The target was a nitroreductase from a Saprospiraceae bacterium.

Target sequence: MHPVSEIIRKRRAVFEGAFTGGEIPQAILNEILENANWAPTHKLTEPWRFILYSGEARQELSEIVGGAFKKFTPEDAFSEIKWRKIAQKPLQASATIVLLMQRDPKASLPEWEEEAAVACAIQNMWLTCAAYHIGAYWSSPGFLVNHGRELFDLPEGQSLLGLLYMGTVADDYWPTGERGDWQDKVVFRR

Starting minibinder: MIKIKDLSEADQKRIAKIAYRVARESPLPGDDDRDELQEEIAKAVSKAFGTDDFDFDDINIYGSII

In silico complex, binder last:
């Protein structure tokens, strides 16, 4: 099996309960971000934008995320337990990337193409995390995604696609995955 | 308490298959309902193995499959 296949199949959503609170070296964070920039884009619009939160700045993100949950969650769906869990996520992560899409000003591409390009960039980052034994997951709750412009003071044409939480995990921890049969999703024309 | 990471490969795979089935069949809404889905998966695993001795607090079973 090709080495790239091993990394692709290794990638998992690894949530904050498995994070050990270690630091991710800046050189690895830079490589994660650089690998995102190698994602394919039609017409090279390169629509991905990122804000990295690490170190003491994680407190600021905790306040943004927790505040958004409190402000935008209807009273009948609000739970103080959920609110505290949500606000703790950025503090449990070693680093978090705010995932943004900047629409090309010419609007020459359908929006779905630029969304797909950002998803490819996110997948590149996620694969890089797996290669370094770094846990990560993409969180896209409505209370954040539907309010990204206000929460992060985004410029026109820019929208929030979620957060990539990243954290160190134990050396002997990596979850087992499962998929349906890939052959059920393929039609060969021969 | 039984930790999932300490189980055999076969048992971990069996748990992943249960988690996959429950996640695809669940009527729960998608927005940040991860804890509720985790509880459904934990119940299904406990039923399938005939024990509630599993320690699910260390890992998110749903997260393990996506």
């Amino acid at each position: 099996m090709h080495p790239v296949s091993e990394i692709i199949r290794k990638r998992r959503a690894v949530f904050e309960g498995a994070f050990t609170g270690g630091e991710i070296p800046q050189a690895i964070l830079n490589e994660i971000l650089e690998n995102a920039n190698w994602a394919p884009t039609h017409k090279l619009t390169e629509p991905w934008r990122f804000i990295l939160y690490s170190g003491e700045a994680r407190q600021e993100l905790s306040e943004i995320v927790g505040g958004a949950f409190k402000k935008f969650t209807p009273e009948d769906a609000f739970s103080e337990i959920k609110w505290r869990k949500i606000a703790q996520k950025p503090l449990q992560a070693s680093a978090t990337i705010v995932l943004l899409m900047q629409r090309d000003p010419k609007a020459s591409l359908p929006e779905w193409e630029e969304e797909a390009a950002v998803a490819c960039a996110i997948q590149n980052m996620w694969l890089t995390c797996a290669a370094y034994h770094i846990g990560a997951y993409w969180s896209s709750p409505g209370f954040l995604v539907n309010h990204g412009r206000e929460l992060f003071d985004l410029p026109e044409g820019q929208s929030l696609l979620g957060l990539l939480y990243m954290g160190t995990v134990a050396d002997d921890y990596w979850p087992t995955g499962e998929r349906g049969d890939w052959q059920d999703k393929v039609v060969f024309r021969r | 308490m039984i930790k999932i990471k300490d189980l055999s490969e076969a048992d971990q795979k069996r748990i992943a298959k249960i988690a996959y089935r429950v996640a695809r069949e669940s009527p729960l809404p998608g927005d940040d309902d991860r804890d509720e889905l985790q509880e459904e998966i934990a119940k299904a695993v406990s039923k399938a193995f005939g024990t509630d001795d599993f320690d699910f607090d260390d890992i998110n079973i749903y997260g393990s499959i996506i």

All structures and outcomes here were computed, and none was measured in a laboratory.

The first variant, Q12L/D31E/S64K/I65N, underperformed in silico against the starting design, which remained the reference. Binder Q12 had hydrogen-bonded to target T176, while the backbones of S64 and I65 had bonded to target R12 and R179. Leucine cannot replace glutamine's side-chain bond, and lysine is much longer than serine, but the variant could not be placed reliably enough to assign blame.

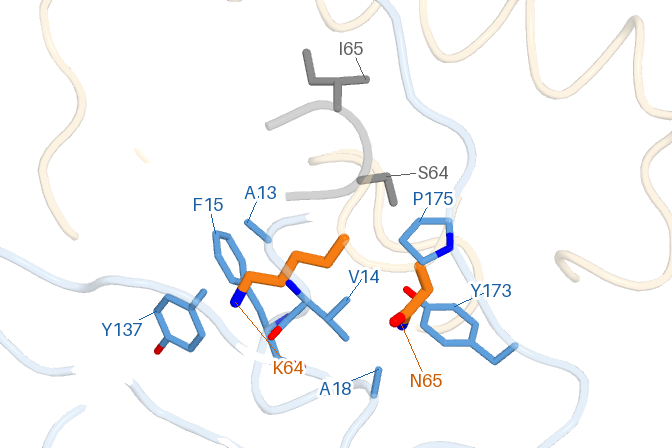
S64K and I65N are laid onto the earlier pose near target A13, F15 and P175, with old side chains gray, new ones orange and target residues blue. In every panel, a dashed line is a polar contact in that particular model; some don't hold up in repeat predictions, and the text doesn't count them.

A16V/D31L/D58T/G63H was predicted to be harmful and was dropped. The original residues had only grazed the target: A16 at T176 through E178, D31 at S140, D58 at G17 and A18, and G63 at A13 and F15. Crowding or the loss of acidic groups may have mattered, but the binder's position was too uncertain to tell.

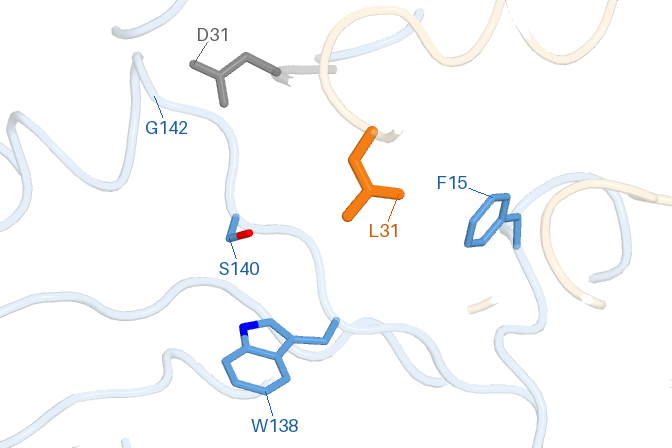
D31L is laid onto the earlier pose beside target F15, W138, S140 and G142.

With Y20R/E36S/I66V, predicted binding was reduced, again without a dependable pose, and the reference stood. Binder Y20 had lain against target E178, R179 and G180, E36 had formed a salt bridge with target K82, and I66 had rested on target A13. The edits removed an aromatic face, a complementary charge and some nonpolar bulk, any of which could have contributed.

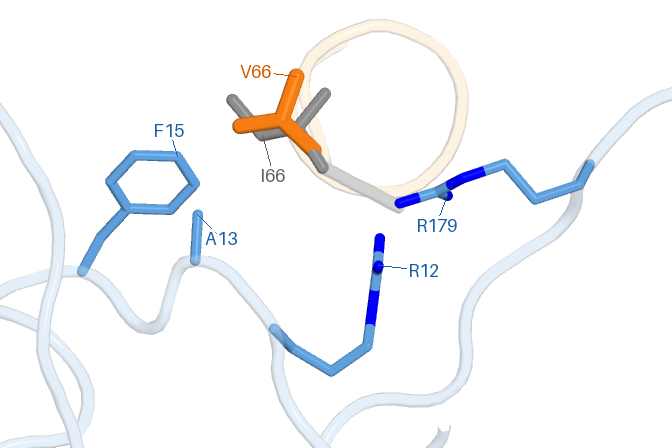
I66V is shown with target R12, A13, F15 and R179.

K13H/I59T/I65G was predicted to be harmless but brought no gain, so it was not kept. In the binder's first helix, H13 gave up lysine's salt bridge with target E178 and leaned on target T176. T59, like isoleucine, only brushed target Y173. G65 preserved the hydrogen bond to target R179, a backbone contact that needs no side chain.

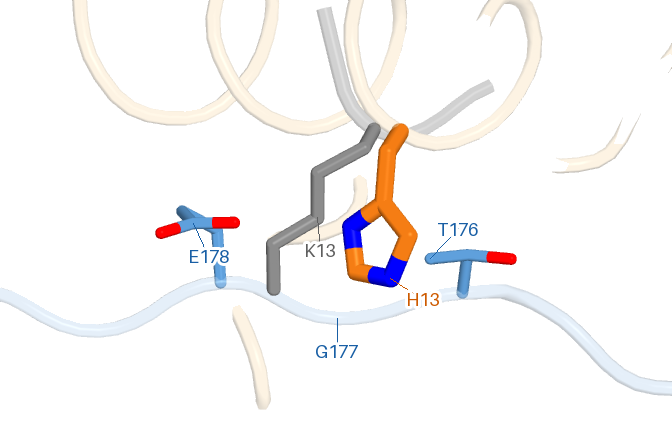
K13H is shown with target T176, G177 and E178.

A16N/I66Q outperformed the reference in silico and replaced it. Where alanine had scarcely reached the target, N16 hydrogen-bonded to target T176 and packed against G177, suggesting that a short amide suited this exposed loop. At the binder's C-terminus, Q66 still rested on target A13 but lacked the backbone bond to target R11. The new contacts pointed toward N16, though neither edit was tested alone.

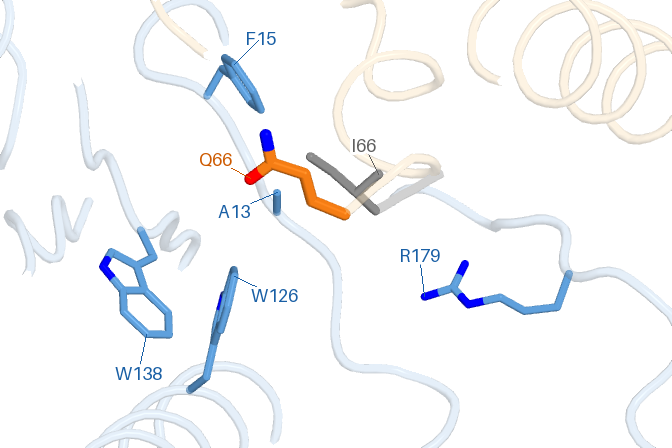
I66Q is shown with target A13, F15, W126, W138 and R179.

Predicted binding was essentially unchanged by K5R/D33E/Q38S/D57N, and the reference was retained. Binder E33, longer than aspartate, reached target I86 and formed a salt bridge with K89. R5 traded a salt bridge with target D172 for packing on Y173, N57 grazed target K85, and S38 stayed out of contact. The pose also shifted, separating binder K13 from target E178 and binder R34 from target F15, so gains and losses may have cancelled.

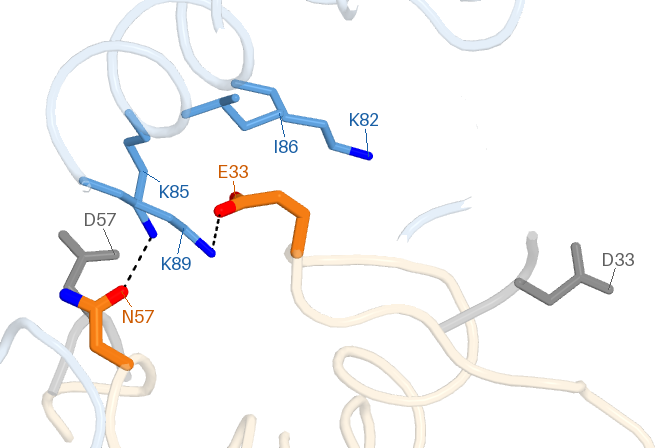
D33E and D57N are shown near target K82, K85, I86 and K89, with the old binder laid onto the new pose.

N60A/G63V/Q66W was predicted to boost binding and became the reference. Binder W66 packed against target F15, a plausible partner for a large aromatic ring, and its backbone bonded to target R11 and R179. A60 lost asparagine's contact with target P175, and V63 made no lasting contact, but binder I61 and Y62 now engaged target Y173. The tryptophan and a repositioned third helix could both have contributed.

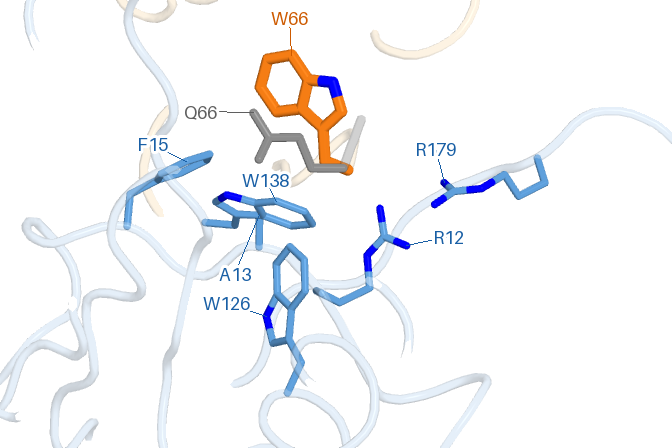
Q66W is shown with target A13, F15, W126, W138 and R179.

The single edit D31F was expected to give a weaker binder and was discarded. In the loop before the binder's second helix, D31 had packed on target P141 and hydrogen-bonded to the backbone of G142. Phenylalanine cannot make that side-chain bond and found no stable contact of its own. Binder E36 regained its salt bridge with target K82, evidently without compensating. The site appeared to prefer a small polar group.

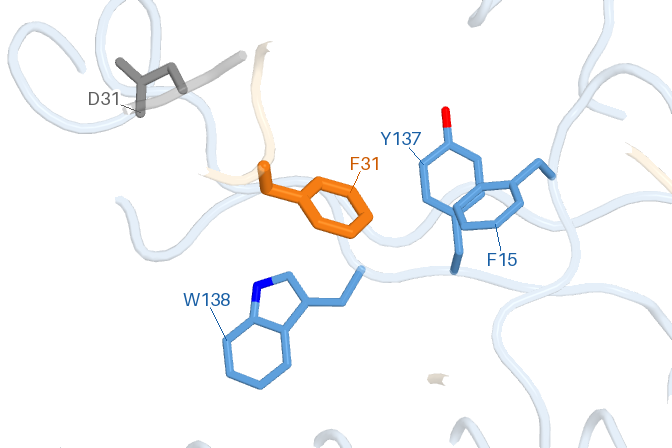
D31F is shown near target F15, Y137 and W138, with the old binder laid onto the new pose.

Y62R, also made alone, was predicted to be helpful and was carried forward. At the end of the binder's third helix, arginine packed against target Y173 as tyrosine had. Positive charge might suit the nearby target D172, but no salt bridge appeared, so the local contacts did not explain the gain. Elsewhere, binder N16 bonded to the backbone of target T176, D31 bonded to target S139, and I65 packed on target G177, while some other contacts lapsed.

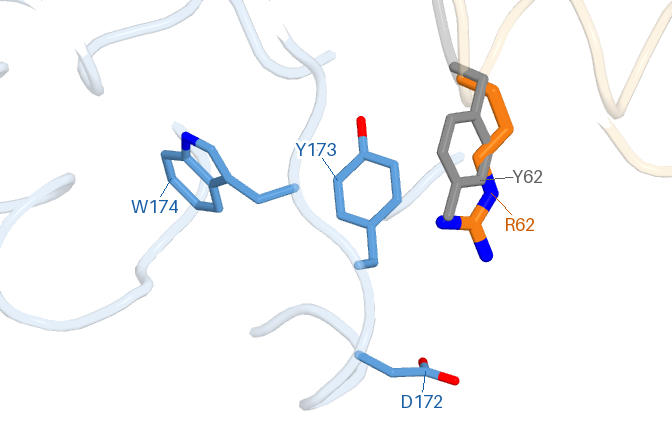
Y62R is shown with target D172, Y173 and W174.

R62Y/I65V was predicted to diminish binding and was set aside. The restored tyrosine still touched target Y173. The shorter V65 kept its backbone bond to target R179 but lost the one to R12, along with isoleucine's packing on G177 and E178. Since the variant undid the preceding gain, valine was not necessarily responsible.

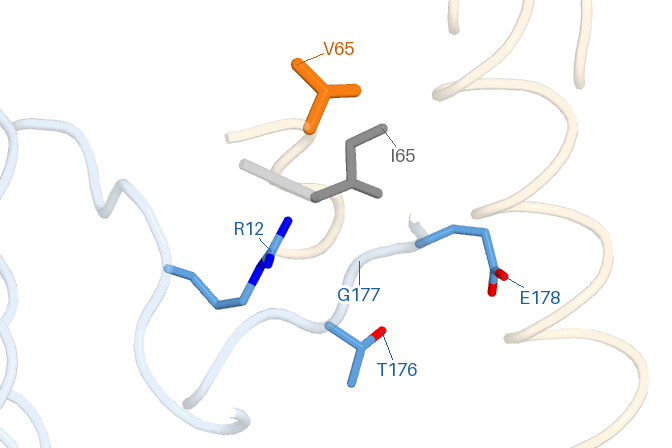
I65V is shown with target R12, T176, G177 and E178.

R62Y/I65V/W66Q was expected to be a much weaker binder than the reference and was rejected. Y62 stayed on target Y173, but Q66 rested on target A13 without tryptophan's contact with F15, and V65 lost its hold altogether. Only W66Q separated this variant from the previous one, which suggested that the tryptophan helped anchor the binder's tail.

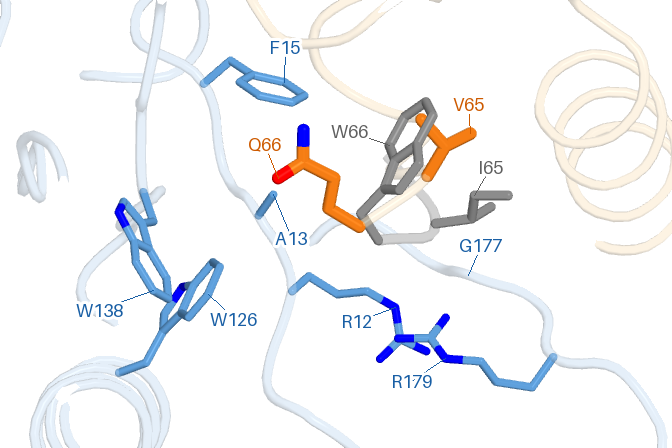
W66Q and I65V are shown with target R12, A13, F15, G177 and R179.

For I61L/R62Y/I65V, predicted binding was about level with the reference, which stayed in place. Binder L61 packed on target A18 and kept the backbone bond to Y173, though it lost isoleucine's packing on G17 and Y173. Y62 added a backbone bond to target T176, and V65 held both target R12 and R179. Because R62Y/I65V alone had fallen short, leucine seemed to compensate, perhaps by seating the neighboring backbone better.

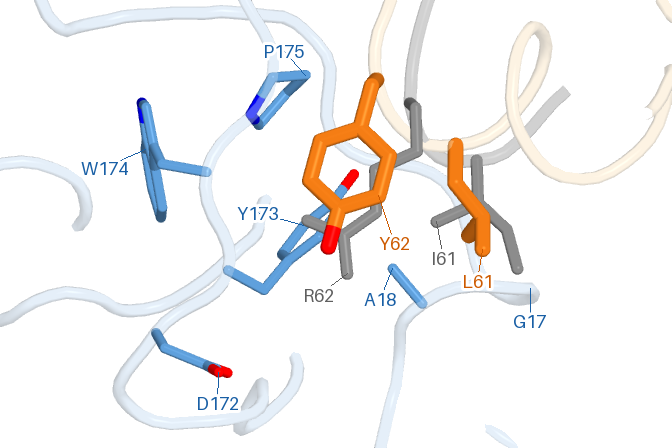
I61L and R62Y are shown with target G17, A18, D172, Y173 and P175.

K47E/R62Y underperformed in silico and was not adopted. Binder position 47, in the second helix, made no persistent target contact with either charge. Y62 again packed on target Y173, while the bonds from binder N16 to the target T176 backbone and from D31 to target S139 disappeared. This was consistent with a preference for R62, although an indirect effect of the charge reversal remained possible.

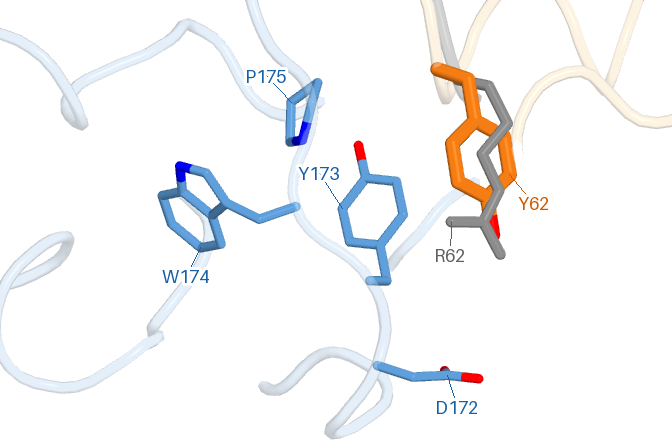
R62Y is shown with target D172, Y173, W174 and P175.

Predicted binding fell with I61L/R62Y/V63G/I65V, leaving the reference unchanged. Binder L61 packed on target A18 and Y173 but lacked the backbone bond, Y62 only skimmed target T176, and V65 came away. Position 63 had no steady contact as either residue, yet the same variant without V63G had matched the reference. Glycine's flexibility may have loosened the tail in this setting.

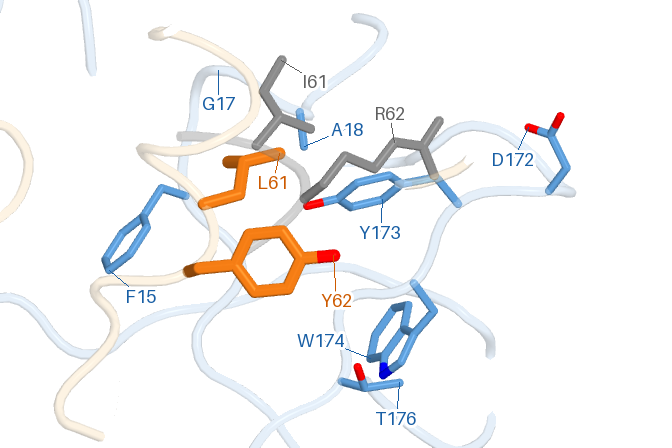
I61L and R62Y are shown with target G17, A18, Y173 and T176.

I61F/I65Q was predicted to be harmful and was dropped. Binder F61 retained contact with target A18 and Y173 but not G17. Q65 added a hydrogen bond to the backbone of target E178 while losing the bond to R12. Binder R62 no longer packed on target Y173, nor W66 on target F15, so the new side chains may have displaced their neighbors.

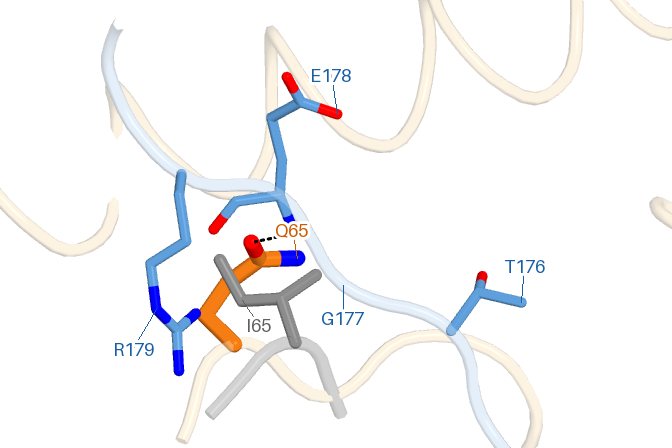
I65Q is shown with target T176, G177, E178 and R179.

D58N/R62Y/I65V was predicted to diminish binding sharply and was discarded. Binder Y62 slipped from target Y173, V65 lost contact, and K13 lost its salt bridge with target E178. Neither aspartate nor asparagine at 58 touched the target consistently. The drop nevertheless exceeded that of R62Y/I65V, hinting at an indirect role for the aspartate.

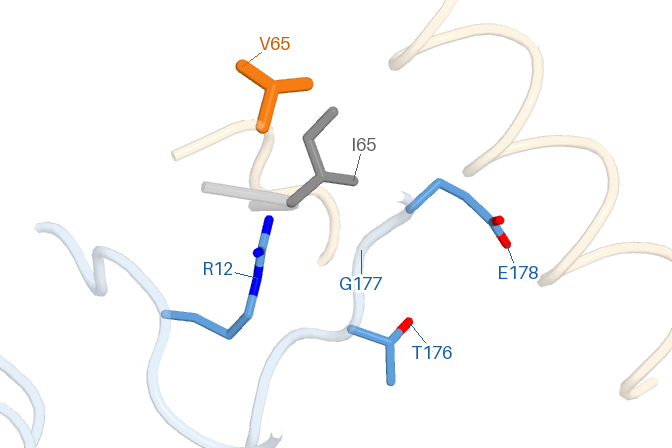
I65V is shown with target R12, T176, G177 and E178.

Predicted binding improved with P29D/Q38F/I61L/I65V, which became the reference. Binder D29 and F38 made no sustained target contact. L61 packed on target A18 and Y173 and kept its backbone bond, while V65 retained only the bond to target R179. R62 stopped packing on target Y173, but in the first helix K13 gained packing on target E178, and N16 on target T176 and G177. A better overall seating was plausible, though no single edit could be credited.

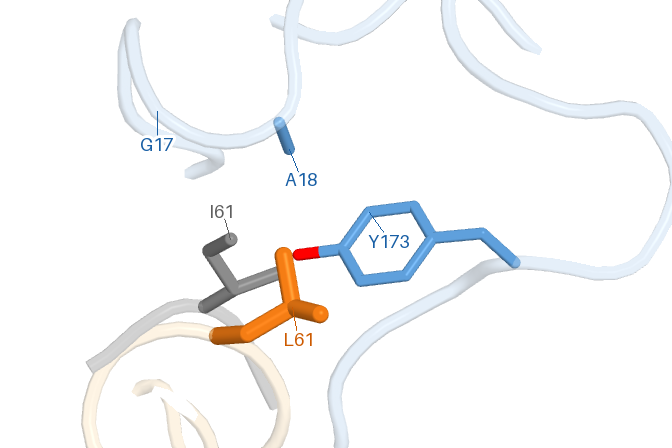
I61L is shown with target G17, A18 and Y173.

On its own, D58N underperformed in silico and was not kept. Binder position 58 again had no steady target contact. Binder F38 gained packing on target F15, but L61 lost it on target A18 and K13 on target E178. Both variants carrying D58N thus pointed the same way. The charge may have stabilized the third helix or provided longer-range attraction, but direct contacts offered no explanation.

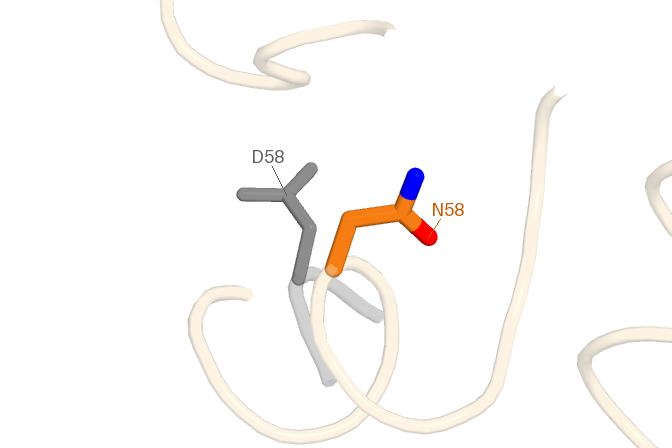
D58N is shown with no target residue close enough to be drawn.

The best design was the reference left by P29D/Q38F/I61L/I65V. It had a confidently modelled interface and was expected to be a far stronger binder than the start.

Final minibinder: MIKIKDLSEADQKRINKIAYRVARESPLDGDDDRDELFEEIAKAVSKAFGTDDFDFDDIALRVSVW

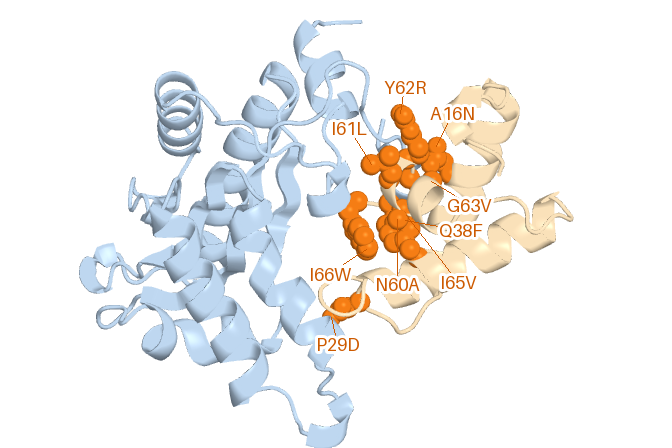
The final complex is shown with the target pale blue, the binder pale orange and side chains that differ from the start as orange spheres.

The predictions favored a binder tail whose backbone bonded to target R11, R12, A13, T176 and R179, with a large aromatic at 66 against target F15. They also favored an aliphatic residue at 61 against target A18 and Y173, and arginine over tyrosine at 62. Along target T176 through G180, the preferred binder offered K13, K17, a short amide at 16 and the aromatic Y20. A small acidic residue at 31 suited target S139 through P141. Binder R34, D35 and E36 complemented target E16, K85 and K82 respectively, although these pairs were never tested individually.

The edits to avoid, according to the predictions, were a bulky hydrophobe at binder position 31, loss of the tryptophan at 66, neutralization of D58 and, less certainly, glycine at 63. Positions 58 and 63 appeared to matter even without steady contact with the target.